The target is a carrier domain-containing protein from Eubacteriales. Its binding site is a largely nonpolar helical surface bordered by loops and charged side chains, and the binder is a 92-residue miniprotein that meets it with helices, a strand and a loop. All structures and effects on binding described here come from computer models and have not been tested by experiment.

Target sequence: MKDTSKIVLDIISNIVLKKKRKLVKPEAKLREDLGLDSIKMIAISAMLIESGIDVNSTDNNVDLSRIETIQDVIDIADEIVNKGK

Starting binder sequence: SRLREDFEAFLELLKREVKPLNLSDEEARKLAEKHPNLIKRKFVVEVEDPARFKRAFERYARRVARKRGASGAIVIYVDENRVYIYIVLEPQ

Here is the predicted structure of the unmutated complex.
């Protein structure tokens, strides 16, 4: 079972305001739907690293310009997990 | 989008301006309170689990801010449901 989606959704659910937790779905827009800002995006990165998904490795040239939705975060996390195999 | 630009700017600030913290949470809080005029950047974040947020962010900041010769430090503490994140200049 691929844990990437579950890891990302759990992390984002812990960061968003309580009233917005039901909006935490892969298609949700980080800024427009969930109200995330750059500090919360850094926290998402930090929590991904804590979970073993190293978004700041020198071998992972993550294109942060791609990030609009939770699915975008999941896709990046998937790429990192796949490269580490 | 503006989120991407803000994130990249903040990450660059961490890499250039701060060094790893060697302070306890209490020492960090007191430093930020004692020297408000040394605060270069201030962020306040409301989150569901502020202790987990702080722990993850602090670990990330230490990893990113491994350079030496930096003129400041990052200071993080929790108060109620908020996490306070300061980039402070070292006292001269």

In the starting complex, the binder's Phe7, Phe10, Phe57 and Tyr60 gather around the target's Ile42, while its Phe43 and Val45 lie against the target's Ile39. Toward the edges, binder residues Glu48, Arg52, Arg59 and Arg63 form salt bridges with the target's Arg21, Asp10, Glu50 and Asp54, respectively. Each step below makes one or more substitutions in the binder and is compared with the parent, the best design up to that point.

The first step, Phe7Tyr/Tyr60Leu, leaves predicted binding about where it was. In helix 1, the new tyrosine keeps the target's Ile42 and Leu64, exchanges Met41 for Ser45, and hydrogen-bonds to Asn56. In helix 3, the smaller leucine retains the target's Ala46 but gives up Ile42, Ile49 and Asn56. Gain and loss may cancel, or neither may matter much. The parent is kept.

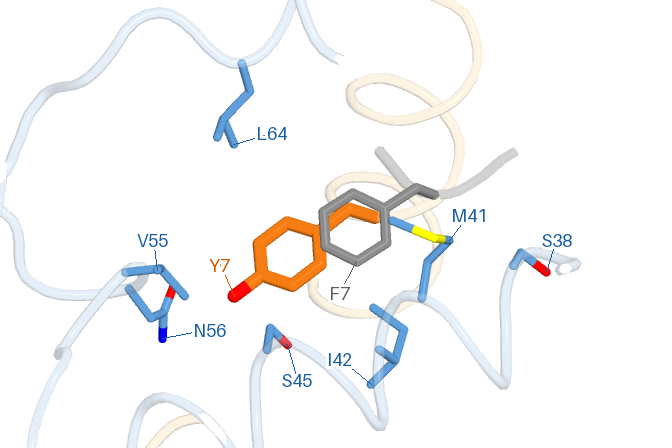
Phe7Tyr beside the target's Met41, Ile42, Ser45, Asn56 and Leu64, with the old side chain in gray, the new one in orange and target residues in blue. The close-ups each come from a single predicted structure, whose polar contacts are dashed; the discussion ignores those that don't recur across predictions.

Glu48Arg/Phe57Val/Arg63Lys ranks worse, and the model cannot place the variant reliably on the target. In the parent, the binder's Glu48 pairs with the target's Arg21, its Phe57 covers Ile42, and its Arg63 pairs with Asp54. A reversed charge, a smaller hydrophobic group and a shorter basic side chain could each cost something, but their effects cannot be separated here.

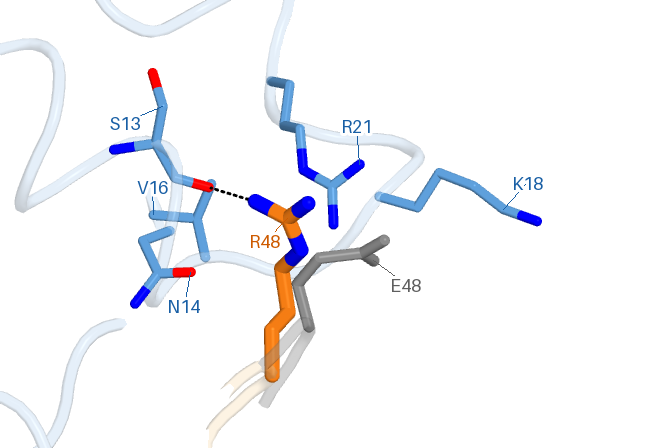
Glu48Arg near the target's Asn14, Lys18 and Arg21.

Arg52Gln/Phe57Met/Arg59Leu is a poorer predicted binder, with no dependable docked structure. All three positions belong to helix 3. The substitutions remove the charges that paired with the target's Asp10 and Glu50 and put a flexible chain in place of the ring against Ile42. Lost electrostatic attraction and looser packing are both plausible causes.

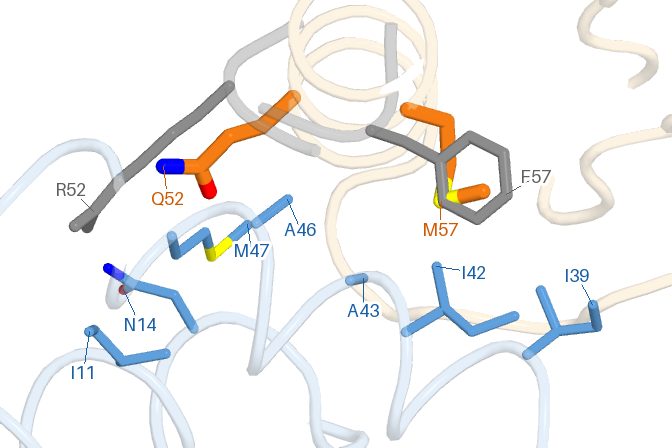
Phe57Met and Arg52Gln with the target's Ile39, Ile42, Ala43 and Met47.

With Leu3His/Ile85Lys, computed binding goes down and the binder's position becomes uncertain. The parent's Leu3, in helix 1, rests against the target's Asp37 and Met41, and its Ile85, in strand 3, only grazes Ile39. Both become more polar. Either might suit the nonpolar surface poorly, and a lysine in the strand could also disturb the binder's own fold.

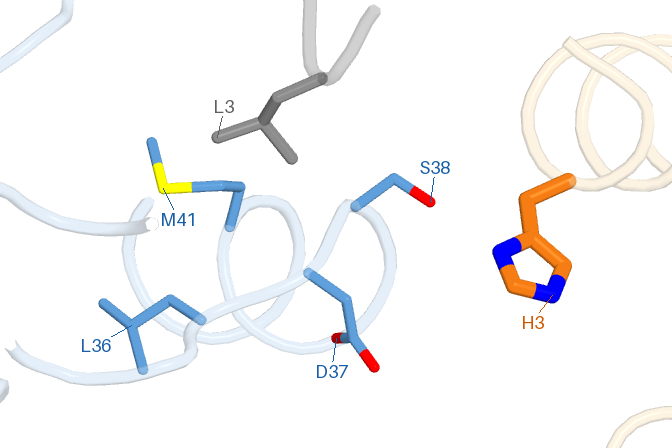
Leu3His near the target's Asp37 and Met41, with the variant laid onto the earlier design's pose.

Phe10Tyr comes out behind in the prediction, yielding no trustworthy complex. The phenylalanine in helix 1 lies against the target's Ile39 and Ile42, and the only addition is a hydroxyl. Isoleucine side chains offer it no hydrogen-bonding partner, so the likely penalty is a polar group buried unpaired, or simple crowding. The starting design remains the parent.

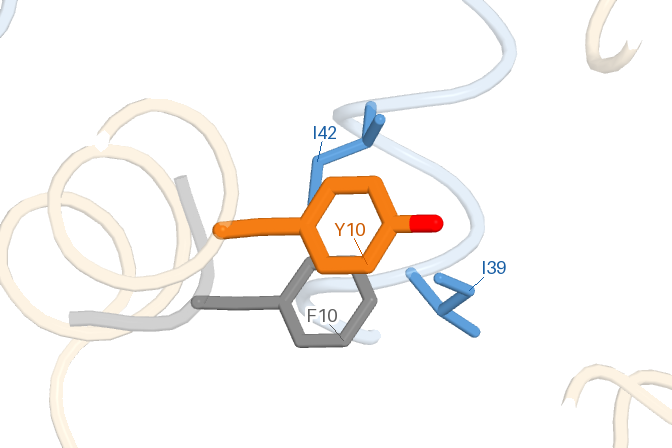
Phe10Tyr against the target's Ile39 and Ile42.

Asp49Asn ranks better and becomes the new parent. The aspartate, in the loop after strand 1, made only glancing contact with the target's Asn14. The asparagine settles against that residue and hydrogen-bonds to it, both backbone to backbone and through a side chain. Next door, the binder's Glu48 stops leaning on the target's Arg21, comes against Asn14 and gains hydrogen bonds to the backbone of Ile15 and Lys18. An amide is about the size of a carboxylate but is neutral and can donate hydrogen bonds, which probably lets the whole loop seat more closely.

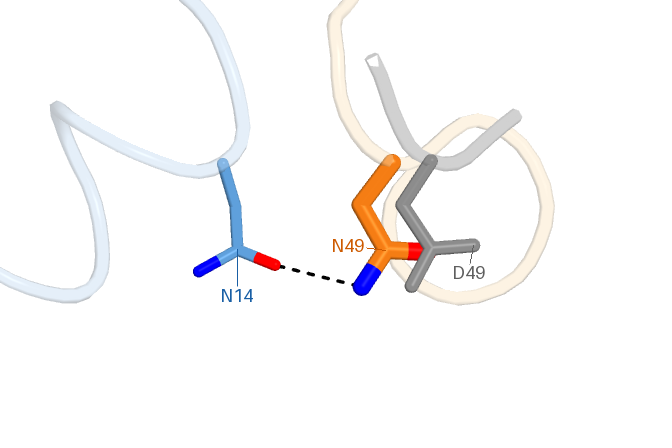
Asp49Asn beside the target's Asn14.

Leu14Phe makes no appreciable difference to the ranking. Neither side chain at this helix 1 position keeps in touch with the target, so the added ring has little to contribute. A salt bridge from the binder's Arg59 to the target's Glu50, also seen in the starting complex, reappears without evident benefit. The leucine stays.

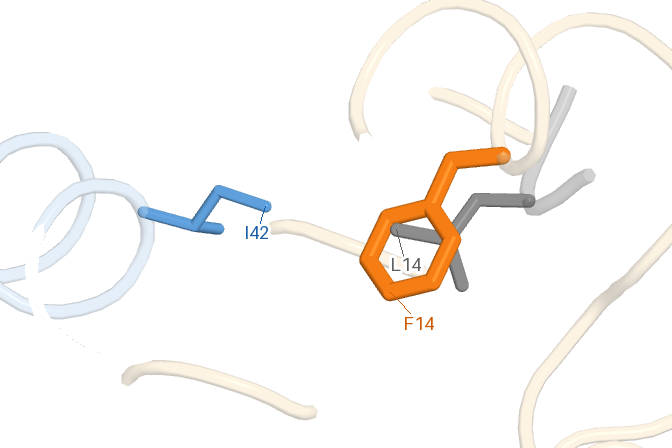
Leu14Phe with the target's Ile42.

Glu46Asp/Glu48Lys/Ala56Tyr falls far behind in the prediction, and no clear binding arrangement emerges. The parent's Glu46, in strand 1, touches the target's Leu17 and makes a backbone hydrogen bond with Lys40. Its Glu48 holds the loop against the target from Asn14 to Lys18, and its Ala56, in helix 3, faces Ala46 and Met47. A shortened acid, a positive charge near lysine and a large ring where a methyl group sat are all possible liabilities.

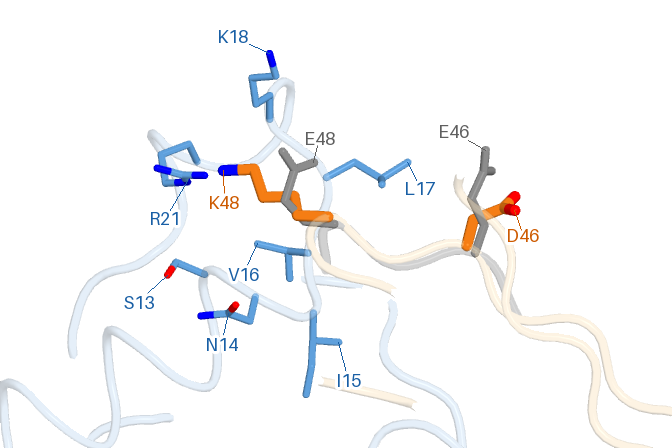
Glu48Lys and Glu46Asp near the target's Asn14, Leu17, Lys18 and Arg21, with the variant laid onto the earlier design's pose.

Computed binding drops sharply with Asn49Phe, and the model no longer settles on a complex. Phenylalanine cannot reproduce the side-chain hydrogen bonding with the target's Asn14, and its bulk may keep the two backbones apart. Since the original aspartate also allowed a docked structure, this loop position seems to need a small polar residue, with the amide preferred.

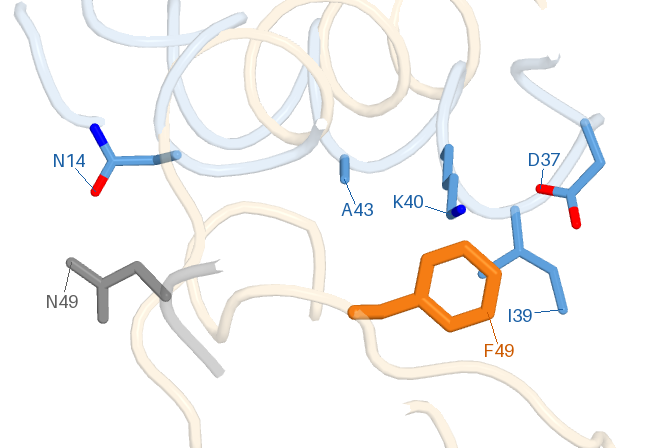
Asn49Phe near the target's Asn14 and Lys40, with the variant laid onto the earlier design's pose.

Tyr60Leu, now on its own, ranks level with the parent and is not adopted. The tyrosine reaches the target's Ile42, Ala46 and Ile49, whereas leucine reaches only Ala46, and the binder's Phe57 picks up the target's Ala43. The large ring appears dispensable despite its broader contact.

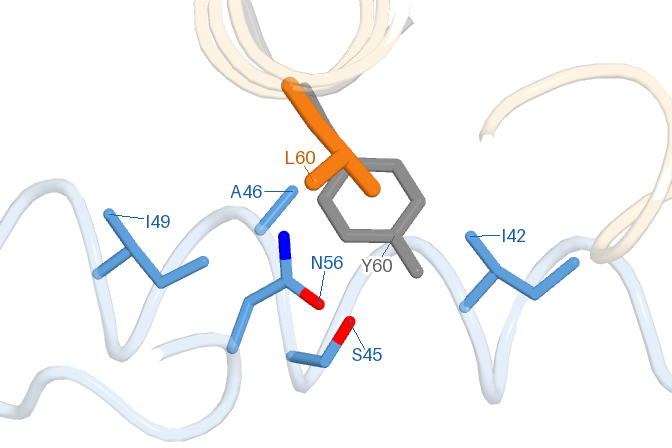
Tyr60Leu with the target's Ile42, Ala46 and Ile49.

Glu48Arg alone is a far poorer predicted binder, lacking any reliable placement. The glutamate it replaces lies against the target's Asn14 and Lys18 and ties the loop to the target's backbone. Arginine brings a positive charge near the target's Lys18 and Arg21, and repulsion there could unseat the loop. This reading fits both earlier variants with a basic residue at binder position 48, although their other substitutions may have contributed.

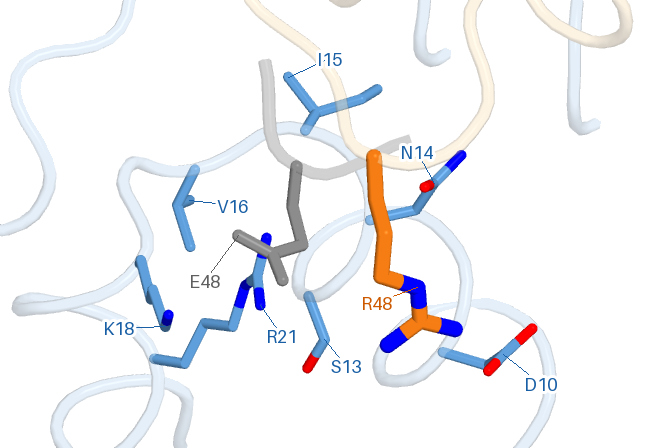
Glu48Arg among the target's Asn14, Ile15, Lys18 and Arg21.

Phe43Tyr/Val45Met/Phe53Val comes out ahead in the prediction, and all three substitutions are carried forward. In strand 1, the tyrosine keeps the contact with the target's Ile39, and the longer methionine adds Ala43 to the Ile39 and Lys40 that valine touched. In helix 3, Phe53 lay against the target's Ile39, Ala43 and Met47, but the valine merely brushes Asn14, Ile15, Ala43 and Met47.

The rest of the interface adjusts. The binder's Asp6 hydrogen-bonds to the target's Ser38, its Phe7 reaches Ser45 and its Leu11 reaches Asn56, while its Tyr60 leaves Ile42. Redistributing bulk may let helix 1 fit better, but no single substitution can be credited.

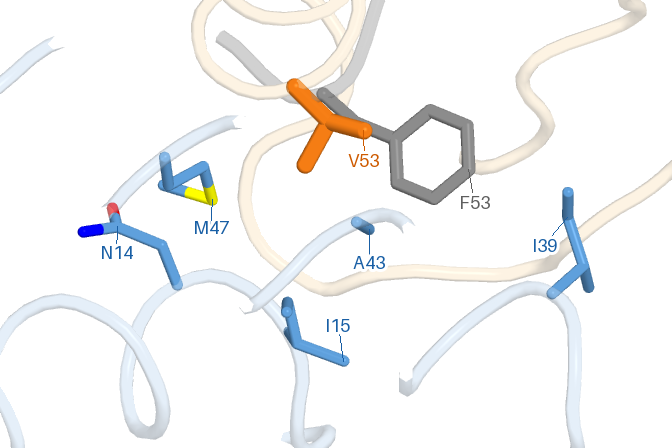
Phe53Val with the target's Asn14, Ile15, Ile39, Ala43 and Met47.

Predicted binding holds steady with Arg63Met. The methionine in helix 3 preserves the arginine's contact with the target's Ile49 and forfeits the salt bridge with Asp54. Ion pairs exposed to water often contribute little, which may be the case here. The parent keeps its arginine.

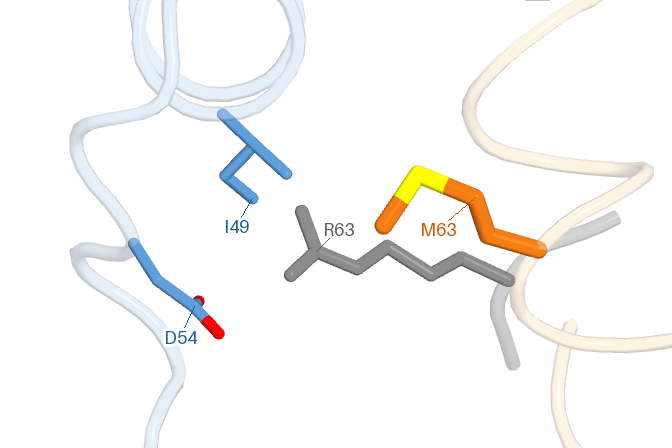
Arg63Met beside the target's Ile49 and Asp54.

Arg4Ala/Tyr60Leu is a better predicted binder and takes over as the parent. In helix 1, the arginine lay against the target's Ser65, and the alanine meets Leu64 instead. In helix 3, leucine gives up the tyrosine's hydrogen bond to the target's Asn56 and only skims Ala46 and Ile49. The binder's Met45 also loses the target's Ala43. Tyr60Leu was neutral earlier, so it is tempting to suppose that a small residue at position 4 lets the helix approach more closely. The parent has changed since then, however, and Arg4Ala is not tested alone.

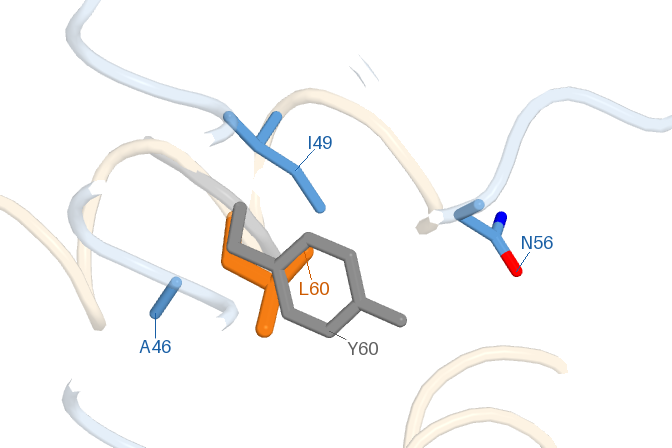
Tyr60Leu with the target's Ala46, Ile49 and Asn56.

Met45Asp ranks worse and is discarded. The aspartate in strand 1 still touches the target's Ile39 and Lys40 and even forms a salt bridge with the lysine, while the binder's Val47 and Ile85 gain contacts with Lys40 and Ile39, respectively. But the new charge also sits close to the target's Asp37. That repulsion, together with the cost of stripping water from a carboxylate beside isoleucine, probably outweighs the ion pair. Valine and methionine pay neither price.

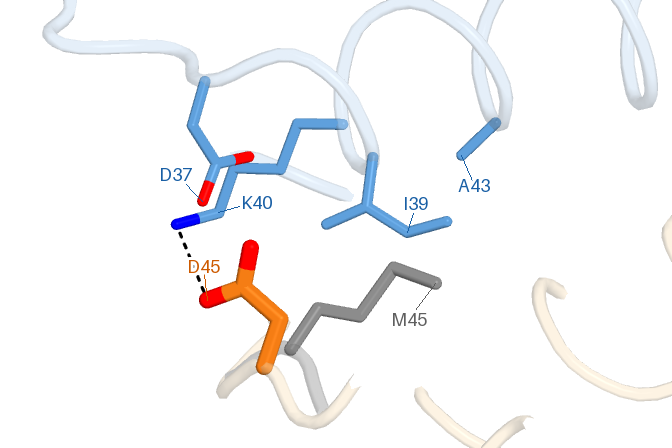
Met45Asp among the target's Asp37, Ile39, Lys40 and Ala43.

Phe7Tyr by itself neither gains nor loses ground in the prediction. The ring stays against the target's Ile42 and Ser45 and adds Leu64, this time with no hydrogen bond to Asn56. Unlike binder position 10, this spot seems to have room for a hydroxyl, perhaps because polar residues are nearby. Phenylalanine is retained.

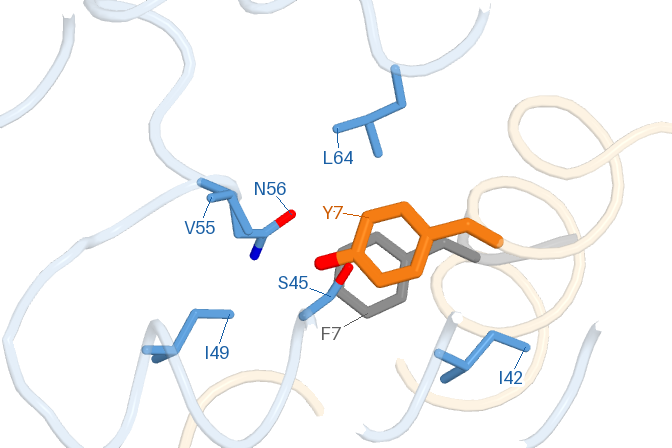
Phe7Tyr with the target's Ile42, Ser45, Asn56 and Leu64.

Leu3Met ranks about the same as the parent, which stays in place. Both side chains touch the target's Met41 and Ile67 from the start of helix 1, as might be expected when one medium-sized hydrophobic residue replaces another.

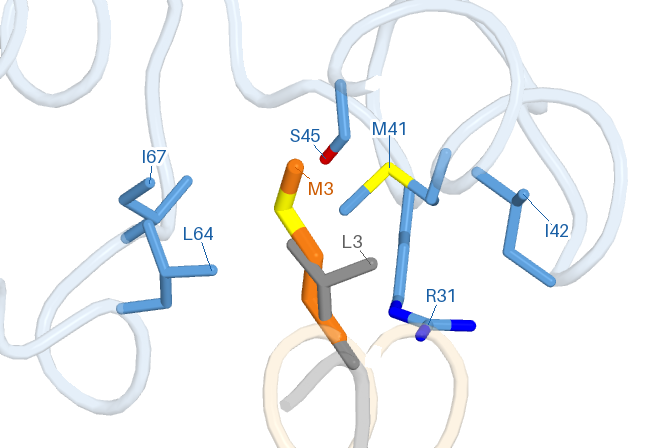
Leu3Met beside the target's Met41 and Ile67.

Computed binding goes down with Ala56Glu, so the alanine is kept. The glutamate in helix 3 holds on to the target's Met47, loses Ala46 and ends up beside Glu50, a like charge. The binder's Arg55 loses its salt bridge to that glutamate, while its Arg63 forms one and leaves Ile49, and its Met45 regains the target's Ala43. An acid next to the target's Glu50 presumably repels it and unsettles the surrounding arginines.

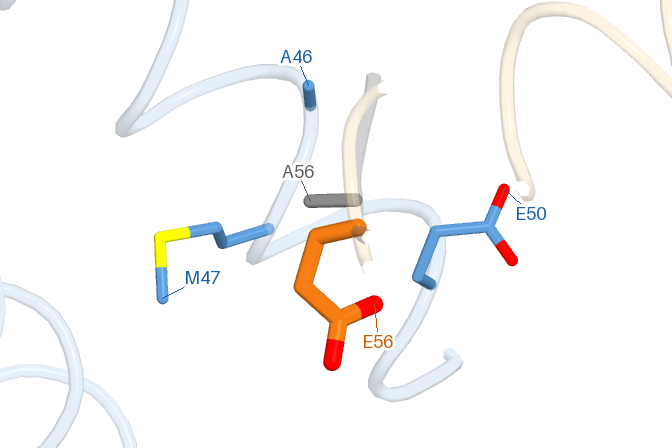
Ala56Glu with the target's Ala46, Met47 and Glu50.

Pro91Leu comes out ahead in the prediction and is adopted. The position lies in the binder's C-terminal tail, and neither residue makes lasting contact with the target. The contacts do not explain this gain.

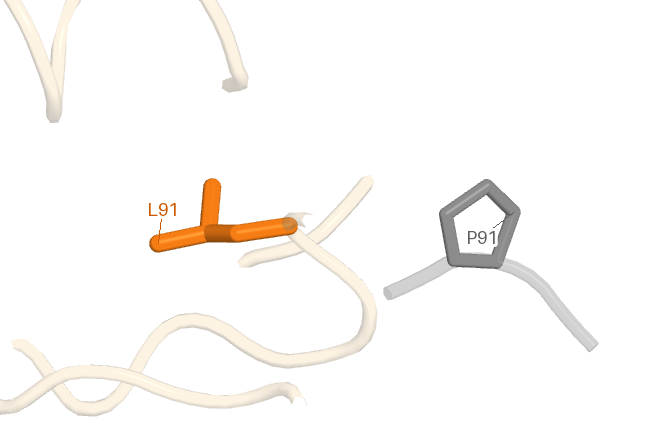
Pro91Leu, with the old binder laid onto the new pose and no target residue close enough to be drawn.

This variant is the best design overall, a far better predicted binder than the starting one, and its interface is modeled with confidence. It carries Arg4Ala/Phe43Tyr/Val45Met/Asp49Asn/Phe53Val/Tyr60Leu/Pro91Leu.

Final binder sequence: SRLAEDFEAFLELLKREVKPLNLSDEEARKLAEKHPNLIKRKYVMEVENPARVKRAFERLARRVARKRGASGAIVIYVDENRVYIYIVLELQ

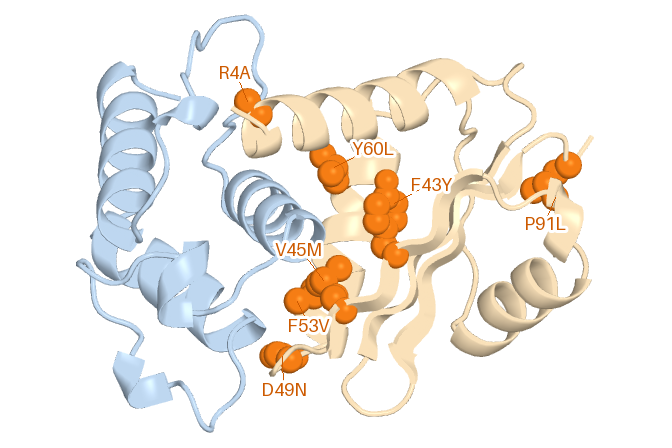
The whole final complex, with the target in pale blue, the binder in pale orange and the side chains that differ from the start as orange spheres.

For this target, the predictions favor a hydrophobic center over its Ile39, Ile42 and Ala43, supplied by the binder's Phe7, Phe10, Tyr43, Met45 and Phe57. Binder position 10 does better with phenylalanine than tyrosine, position 7 accepts either, and position 3 takes leucine or methionine against the target's Met41. Filling more space is not always useful: smaller residues at binder positions 4, 53 and 60 all appear in improved designs, though only alongside other substitutions.

The clearest polar preference is in the binder's loop, where Glu48 and Asn49 hydrogen-bond to the target's Asn14 and the nearby backbone, and Glu48 pairs with Arg21. On helix 3, the best model has alanine at position 56, against the target's Ala46 and Met47, and arginines at 52, 55 and 59 facing the target's Glu50, with Arg52 also reaching Asp10. The charge at position 63 appears optional. The predictions argue against a positive charge at binder position 48, a bulky ring at 49, and acids at 45 or 56, where they meet the target's own Asp37 and Glu50.